# Redesigning a minibinder for a phenylacetic acid degradation-related protein

The target, from *Alicycliphilus denitrificans*, has this sequence: MDSPFLGMLGVELVELRQDWCVLELEVHPRHCNRRGTLHGGMISALLDAGCVYAAITLNDESALAGGATVMLSVNFTSEAQSGTRIRVEALVERRGRGITFCSGRLLGPEGDLIAASHCAVKVYRAPE

The starting binder, 91 residues long, is: QEKKKRKLRRKMFKAQHELQTEEYRELMELYMELEEEYEDEEDNDEFDLELFQKVQEKVQDKFAKKYQEFLKKADKLMKEFEEEEEEEENQ

This is the structural model for those sequences.
Amino acid sequence: MDSPFLGMLGVELVELRQDWCVLELEVHPRHCNRRGTLHGGMISALLDAGCVYAAITLNDESALAGGATVMLSVNFTSEAQSGTRIRVEALVERRGRGITFCSGRLLGPEGDLIAASHCAVKVYRAPE
Amino acid sequence: QEKKKRKLRRKMFKAQHELQTEEYRELMELYMELEEEYEDEEDNDEFDLELFQKVQEKVQDKFAKKYQEFLKKADKLMKEFEEEEEEEENQ
């Protein structure tokens, strides 16, 4: 994991291809609010990270561009409990010259939707 | 009934998500259209960000009233459900 923040949280980068990213996390109590369900801030961080990774790909796994989130909208649909393995699937919907539009879905172990996001990322391209 | 209340909540969450999706698509389509119109401009990160911000503000202003109307309808539906529940309990 090349992100210190995501590495600290225990997030696994499962797949990274052009326009596509999959992240996974085993939910532990440290990720949860006082009610024992996955914290909304953690949900938002996962969806943001997945979308940024998808946006900064130039091909399957070669050089990654730099990127910065300029808009993130999250819809929280259901809760996730400690002890479950969750999955972010993020994809590029449209790639502009400098702004890339992405969507993300956070899924539970049975494919149930926990949350969804819409995201816009400013992509900083390398000269080459 | 708890079952009826959960169904109403899911319906309202779905409607909110649809409105958010509609706003996102308008933002994306307008930005992409304008970016293409200016494609002969020199590639410039500051221009990209300024254009996005202006489009975002315009789309947000358009949708602000739609969100306010959605919230009023959702609140009214929840109050009507609670009133029906109270009337049934008093019979």
């Amino acid at each position: 994991m090349d992100s210190p923040f995501l590495g600290m949280l225990g997030v696994e980068l499962v797949e990274l291809r052009q326009d596509w990213c999959v992240l996974e996390l085993e939910v532990h109590p440290r990720h949860c609010n006082r009610r024992g369900t996955l914290h909304g801030g953690m949900i938002s961080a996962l969806l943001d990270a997945g979308c940024v990774y998808a946006a900064i790909t130039l091909n399957d796994e070669s050089a990654l561009a730099g990127g910065a989130t300029v808009m993130l909208s999250v819809n929280f649909t259901s809760e996730a409990q400690s002890g479950t393995r969750i999955r972010v699937e993020a994809l590029v919907e449209r790639r502009g010259r400098g702004i890339t539009f992405c969507s993300g879905r956070l899924l539970g172990p049975e494919g149930d939707l926990i949350a969804a996001s819409h995201c816009a990322v400013k992509v900083y391209r390398a000269p080459e | 009934q708890e079952k009826k209340k959960r169904k109403l909540r899911r319906k309202m969450f779905k409607a909110q998500h649809e409105l958010q999706t509609e706003e996102y698509r308008e933002l994306m389509e307008l930005y992409m259209e304008l970016e293409e119109e200016y494609e002969d401009e020199e590639d410039n990160d500051e221009f990209d960000l300024e254009l996005f911000q202006k489009v975002q503000e315009k789309v947000q202003d358009k949708f602000a009233k739609k969100y306010q109307e959605f919230l009023k309808k959702a609140d009214k539906l929840m109050k009507e459900f609670e009133e029906e529940e109270e009337e049934e309990e008093n019979q």

The target site is mostly β-strand. Val70, Met71, Ile99, Phe101 and Ala120 offer nonpolar surface, while Asn75, Glu93, Arg94, His118 and Lys122 offer polar partners. Thr77 and Arg97 lie in loops. Below, residues numbered under 60 are the binder's, and the rest are the target's.

Each variant is built on the running best and compared with it. Every structure and change in binding here comes from computation, not measurement.

## Glutamine in place of Met28 and Asp48, glutamate in place of Asp45

Problem: Met28, on the first helix, touches Arg94 and Phe101. On the second, Asp45 and Asp48 form salt bridges with Lys122, and Asp48 also with Arg97. What do these swaps do?

Solution: Predicted affinity holds level, so the starting design stays. Gln28 adds a hydrogen bond to Glu93 and Gln48 makes one to Lys122, but the salt bridges disappear. Gains and losses may cancel.

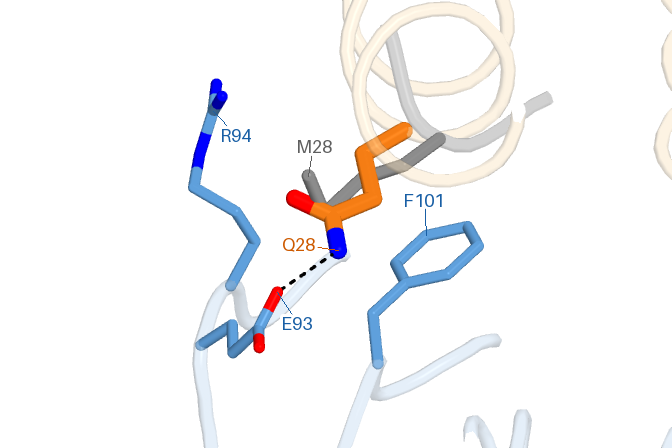
Glutamine in place of Met28 beside Glu93, Arg94 and Phe101, with the old side chain gray, the new one orange and the target blue. The close-ups each come from a single predicted structure, whose polar contacts are dashed; a bond that most other predictions lack is treated as absent in the text.

## Tyrosine in place of Phe13, tryptophan in place of Met28, arginine in place of Gln56

Problem: Phe13 grazes Asn75, Met28 meets Arg94 and Phe101, and Gln56 brushes Val70 and Met71. How do larger side chains fare?

Solution: The variant is computed to be unfavorable. Tyr13's backbone bonds to Asn75, Trp28 reaches Glu93 and Arg56 rests on Met71, while Met32 leaves Phe101. The contacts offer no clear explanation.

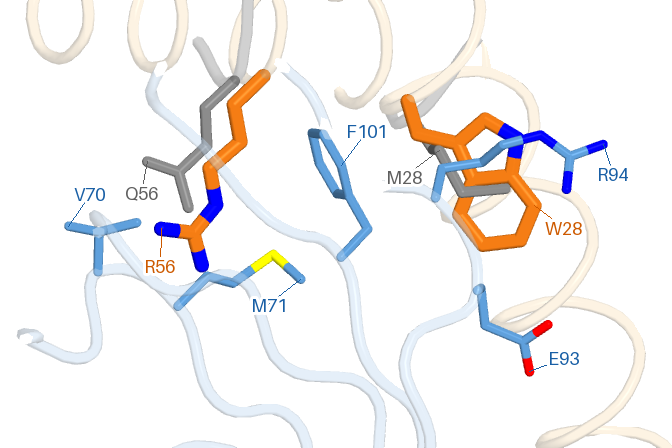
Tryptophan in place of Met28 and arginine in place of Gln56, with Met71, Glu93, Arg94 and Phe101.

## Tyrosine in place of Asp43, histidine in place of Phe52

Problem: Loop residue Asp43 pairs with Arg97, and Phe52 covers Val70, Met71, Ile99, Phe101 and Ala120. What happens when both change?

Solution: The score is essentially unchanged. His52 gives up Met71 and Ala120, while Tyr43 lies against Arg97 and bonds to Gly98's backbone, perhaps compensating.

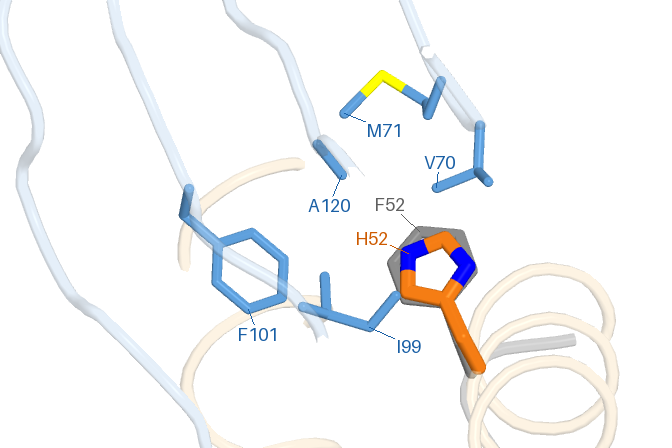
Histidine in place of Phe52, with Val70, Met71, Ile99, Phe101 and Ala120.

## Histidine in place of Glu39, lysine in place of Leu49

Problem: Glu39, in the loop, skims Arg97, and Leu49 leans on Lys122. Does a more positive surface suit them?

Solution: This is a predicted loss. His39 meets Arg97, but Lys49 finds no lasting partner and Asp45 loses Lys122. Repulsion between the lysines is a plausible cause.

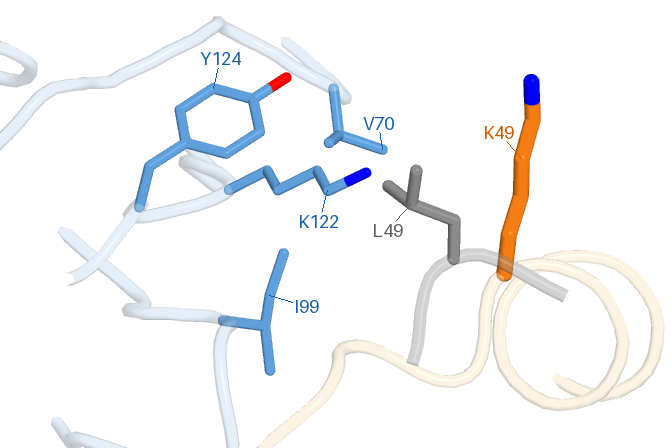
Lysine in place of Leu49, with Val70, Ile99, Lys122 and Tyr124.

## Asparagine in place of His17, valine in place of Glu26, leucine in place of Glu35

Problem: Along the first helix, His17 touches Asn75, Glu26 has no stable contact, and Glu35 lies on Gly96 and Arg97, bonding to the latter's backbone. Which way does binding move?

Solution: Predicted affinity is lower. Asn17 still touches Asn75 and Val26 remains unengaged. Leucine's side chain cannot supply Glu35's hydrogen bond, and Asp48 loses Lys122; either may contribute.

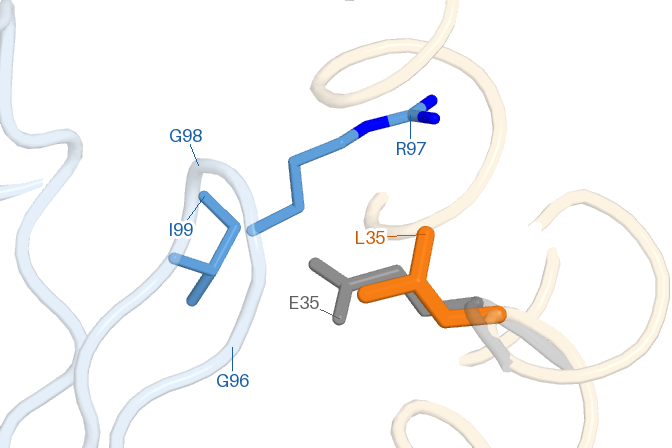
Leucine in place of Glu35, with Gly96, Arg97, Gly98 and Ile99.

## Leucine in place of Lys14, glutamine in place of Met28

Problem: Lys14 makes no lasting contact, while Met28 sits against Arg94 and Phe101. What does this pairing bring?

Solution: It is predicted to boost binding and becomes the running best. Leu14 settles on Thr77, and Gln28 again bonds to Glu93. Nearby, Arg10 bonds to Leu113's backbone, and His17 bonds to Asn75 and touches Ala116. The helix's early turns may be better seated, though neither swap is tested alone.

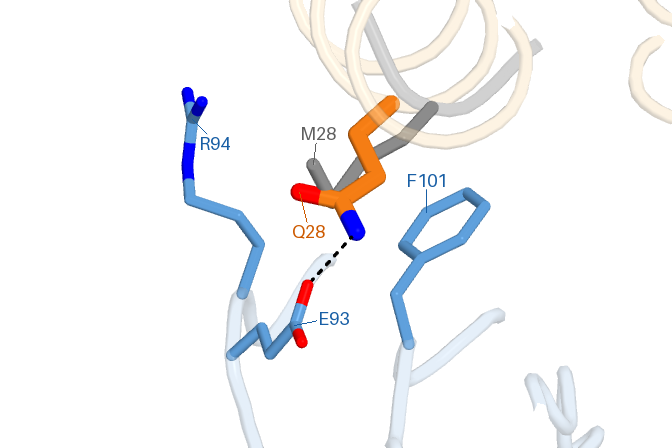
Glutamine in place of Met28, with Glu93, Arg94 and Phe101.

## Histidine in place of Thr21, methionine in place of Leu49

Problem: Thr21 hydrogen-bonds to His118, and Leu49 touches Lys122. How do longer side chains sit here?

Solution: The predicted loss is large. His21 keeps the bond and Met49 adds Val70, but His17 loses Ala116 and His118, and Arg10 loses Leu113. The ring at 21 may crowd His17, a helical turn away.

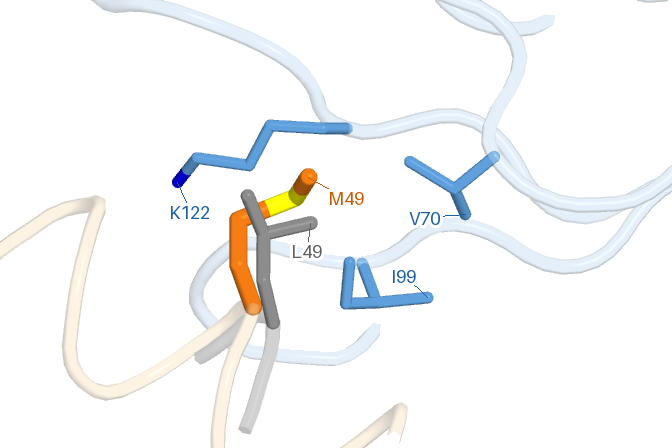
Methionine in place of Leu49, with Val70, Ile99 and Lys122.

## Tyrosine in place of Phe13 and Leu27, serine in place of Leu49

Problem: Phe13 now brushes Phe76 and Thr77, Leu27 contacts Phe101, and Leu49 contacts Lys122. What follows from adding hydroxyls?

Solution: The variant is inferior by the score. Tyr13 gains Thr77, but Tyr27 only skims Met71 and Phe101, and Ser49 merely grazes Val70. Losing the leucines' packing probably outweighs the gain.

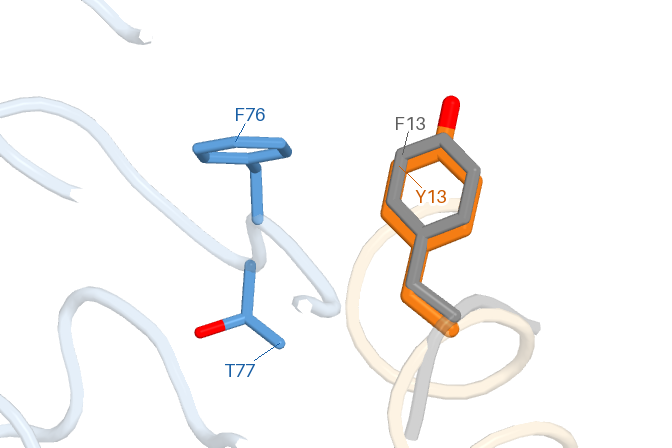
Tyrosine in place of Phe13, with Phe76 and Thr77.

## Tyrosine in place of Phe13 and Phe52, isoleucine in place of Leu49

Problem: Phe13 lies lightly on Phe76 and Thr77, Leu49 meets Lys122, and Phe52 spans the nonpolar patch. Do close chemical relatives matter?

Solution: Predicted affinity is much lower. Tyr13 engages Asn75 and Thr77, but Ile49 leaves Lys122 and Tyr52 retains only Ile99. Arg10, His17 and Gln20 also lose contacts. Tyr52's hydroxyl may not fit the patch, though the blame cannot be separated.

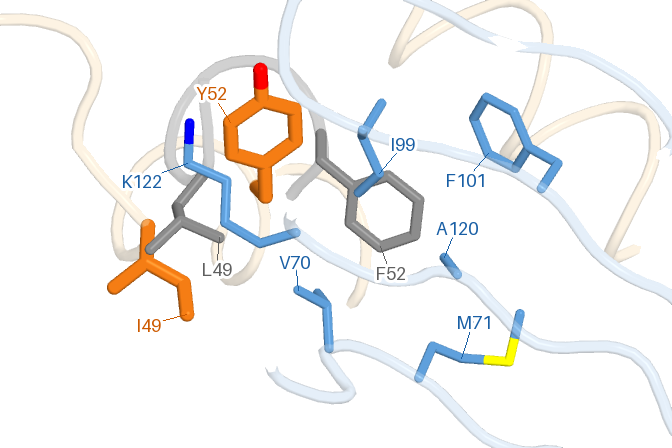
Tyrosine in place of Phe52 and isoleucine in place of Leu49, with Val70, Met71, Ile99, Phe101 and Lys122.

## Leucine in place of Phe13, valine in place of Met32, glutamine in place of Asp48

Problem: Phe13 grazes Phe76 and Thr77, Met32 touches Arg95 and Gly96, and Asp48 pairs with Lys122. What comes of two smaller side chains and a neutral one?

Solution: A predicted gain makes this the running best. Leu13 joins Leu14 on Thr77, Val32 shifts to Arg94, and Gln48 both bonds to and lies along Lys122. Closer packing may be responsible, with no single swap isolated.

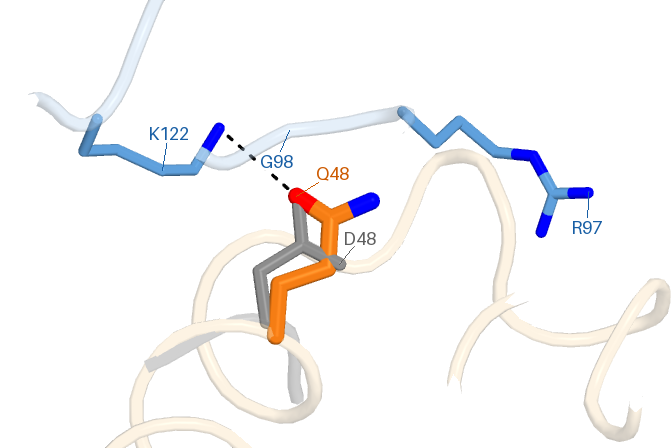
Glutamine in place of Asp48, with Arg97, Gly98 and Lys122.

## Tryptophan in place of Glu36, tyrosine in place of Gln48

Problem: Glu36 hardly reaches Arg97, and Gln48 bonds to Lys122. What do aromatic rings do here?

Solution: Predicted binding barely moves. Trp36 stays peripheral, and Tyr48 spreads over Arg97, Gly98 and Lys122, perhaps offsetting the lost hydrogen bond.

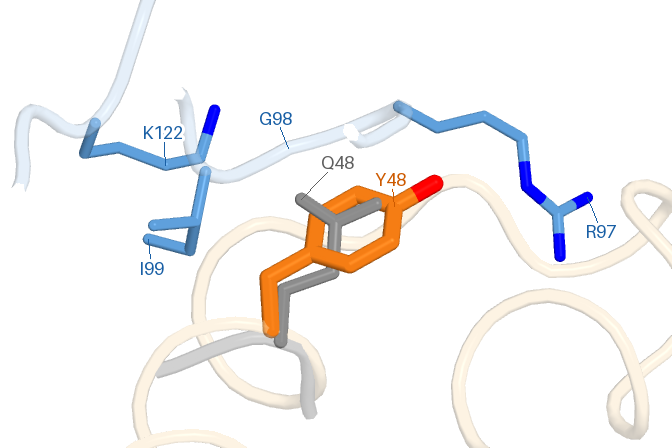
Tyrosine in place of Gln48, with Arg97, Gly98, Ile99 and Lys122.

## Phenylalanine in place of Tyr24, alanine in place of Glu42, glycine in place of Asp43

Problem: Tyr24 lies on Met71, Phe101, Cys102 and His118, bonding to the backbones of Cys102 and Cys119. Glu42 touches Arg97, and Asp43 is now unengaged. How much do their polar groups count?

Solution: The score is about even. Phe24 loses the hydrogen bonds but keeps the packing, extending it to Glu93 and Cys119. Ala42 and Gly43 just brush Arg97. The ring seems to matter more than its hydroxyl.

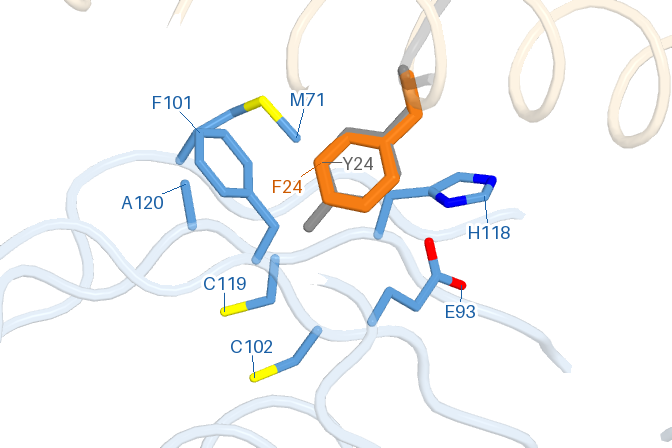
Phenylalanine in place of Tyr24, with Met71, Phe101, Cys102, His118 and Cys119.

## Isoleucine in place of Leu27, histidine in place of Gln48

Problem: Leu27 rests on Phe101, and Gln48 holds Lys122. Does reshaping them register?

Solution: Predicted affinity is similar. Ile27 loosens from Phe101, while His48 lies on Gly98 and Lys122 without the hydrogen bond. Position 48 appears tolerant.

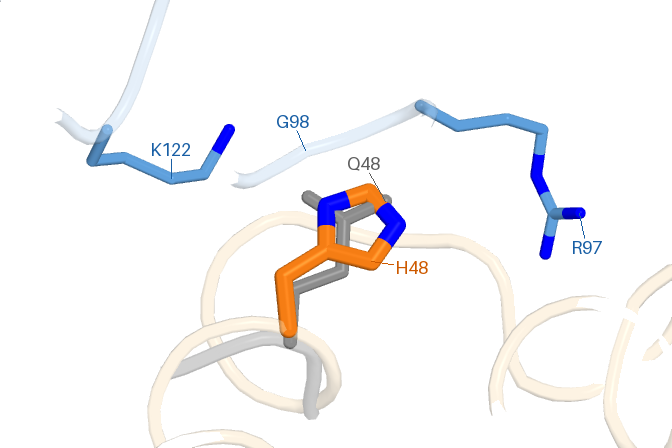
Histidine in place of Gln48, with Arg97, Gly98 and Lys122.

## Phenylalanine in place of Tyr24 and Val32, valine in place of Glu35

Problem: Tyr24 sits between Met71, Phe101 and His118, Val32 touches Arg94, and Glu35 bonds to the backbones of Arg97 and Gly98. What does a greasier face do?

Solution: The computed result is a draw. Phe24 packs as before and Val35 disengages. Phe32 covers Arg94, Arg95, Gly96 and Phe101, possibly making up the difference.

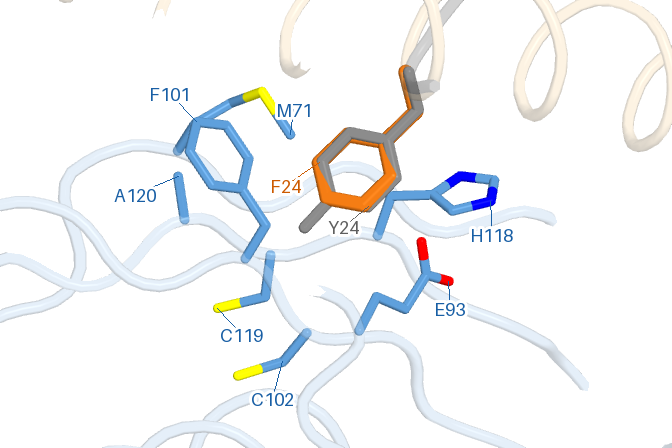
Phenylalanine in place of Tyr24, with Met71, Glu93, Phe101 and His118.

## Glutamate in place of Tyr24, aspartate in place of Glu35

Problem: Tyr24's ring contacts Met71, Phe101, Cys102 and His118, and Glu35 holds the Arg97 loop. How do these acids compare?

Solution: They are predicted to diminish binding. Asp35 gains a salt bridge to Arg97, but Glu24 keeps only His118, and Gln28 and Gln48 lose their hydrogen bonds. Since phenylalanine is tolerated at 24, replacing the ring with a charge is the likely cost.

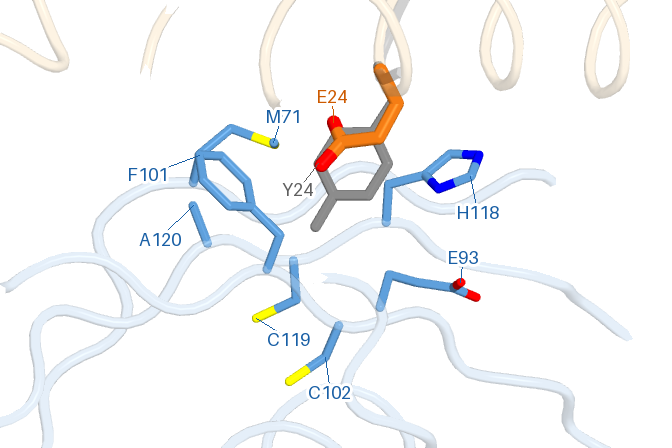
Glutamate in place of Tyr24, with Met71, Glu93, Phe101 and His118.

## Isoleucine in place of Val32, alanine in place of Glu42

Problem: Val32 contacts Arg94, and Glu42 contacts Arg97. What does growing one and trimming the other do?

Solution: There is no clear predicted change. Ile32 adds Gly96 and Phe101, and Ala42 still touches Arg97, suggesting both positions have latitude.

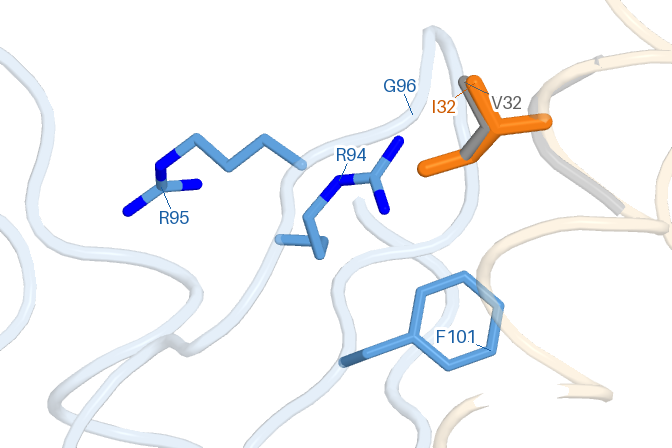
Isoleucine in place of Val32, with Arg94, Arg95, Gly96 and Phe101.

## What this target wants

The overall best carries leucine in place of Phe13 and Lys14, glutamine in place of Met28 and Asp48, and valine in place of Met32. It is superior to the start by the score, and its interface is predicted with confidence.

Its sequence is: QEKKKRKLRRKMLLAQHELQTEEYRELQELYVELEEEYEDEEDNDEFQLELFQKVQEKVQDKFAKKYQEFLKKADKLMKEFEEEEEEEENQ

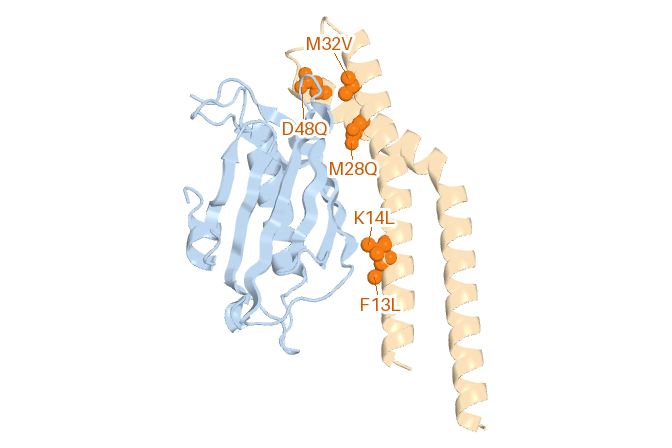
The final complex, with the target pale blue, the binder pale orange and the changed side chains as orange spheres.

The predictions favor a nonpolar center: an aromatic ring at 24, with Leu27, Tyr31 and Phe52, all gathered around Phe101. They also favor leucines at 13 and 14 against Thr77. Polar partners surround this center, with His17 at Asn75, a small Thr21 at His118, Gln28 at Glu93, Glu35 at the Arg97 loop and Asp45 at Lys122. Positions 32, 42 and 48 accept some variety.

Leu49 is worth keeping, since every variant replacing it scores lower. The predictions also caution against an acid at 24, histidine at 21 and tyrosine at 13 or 52. Each comes with other swaps, so these warnings remain inferences.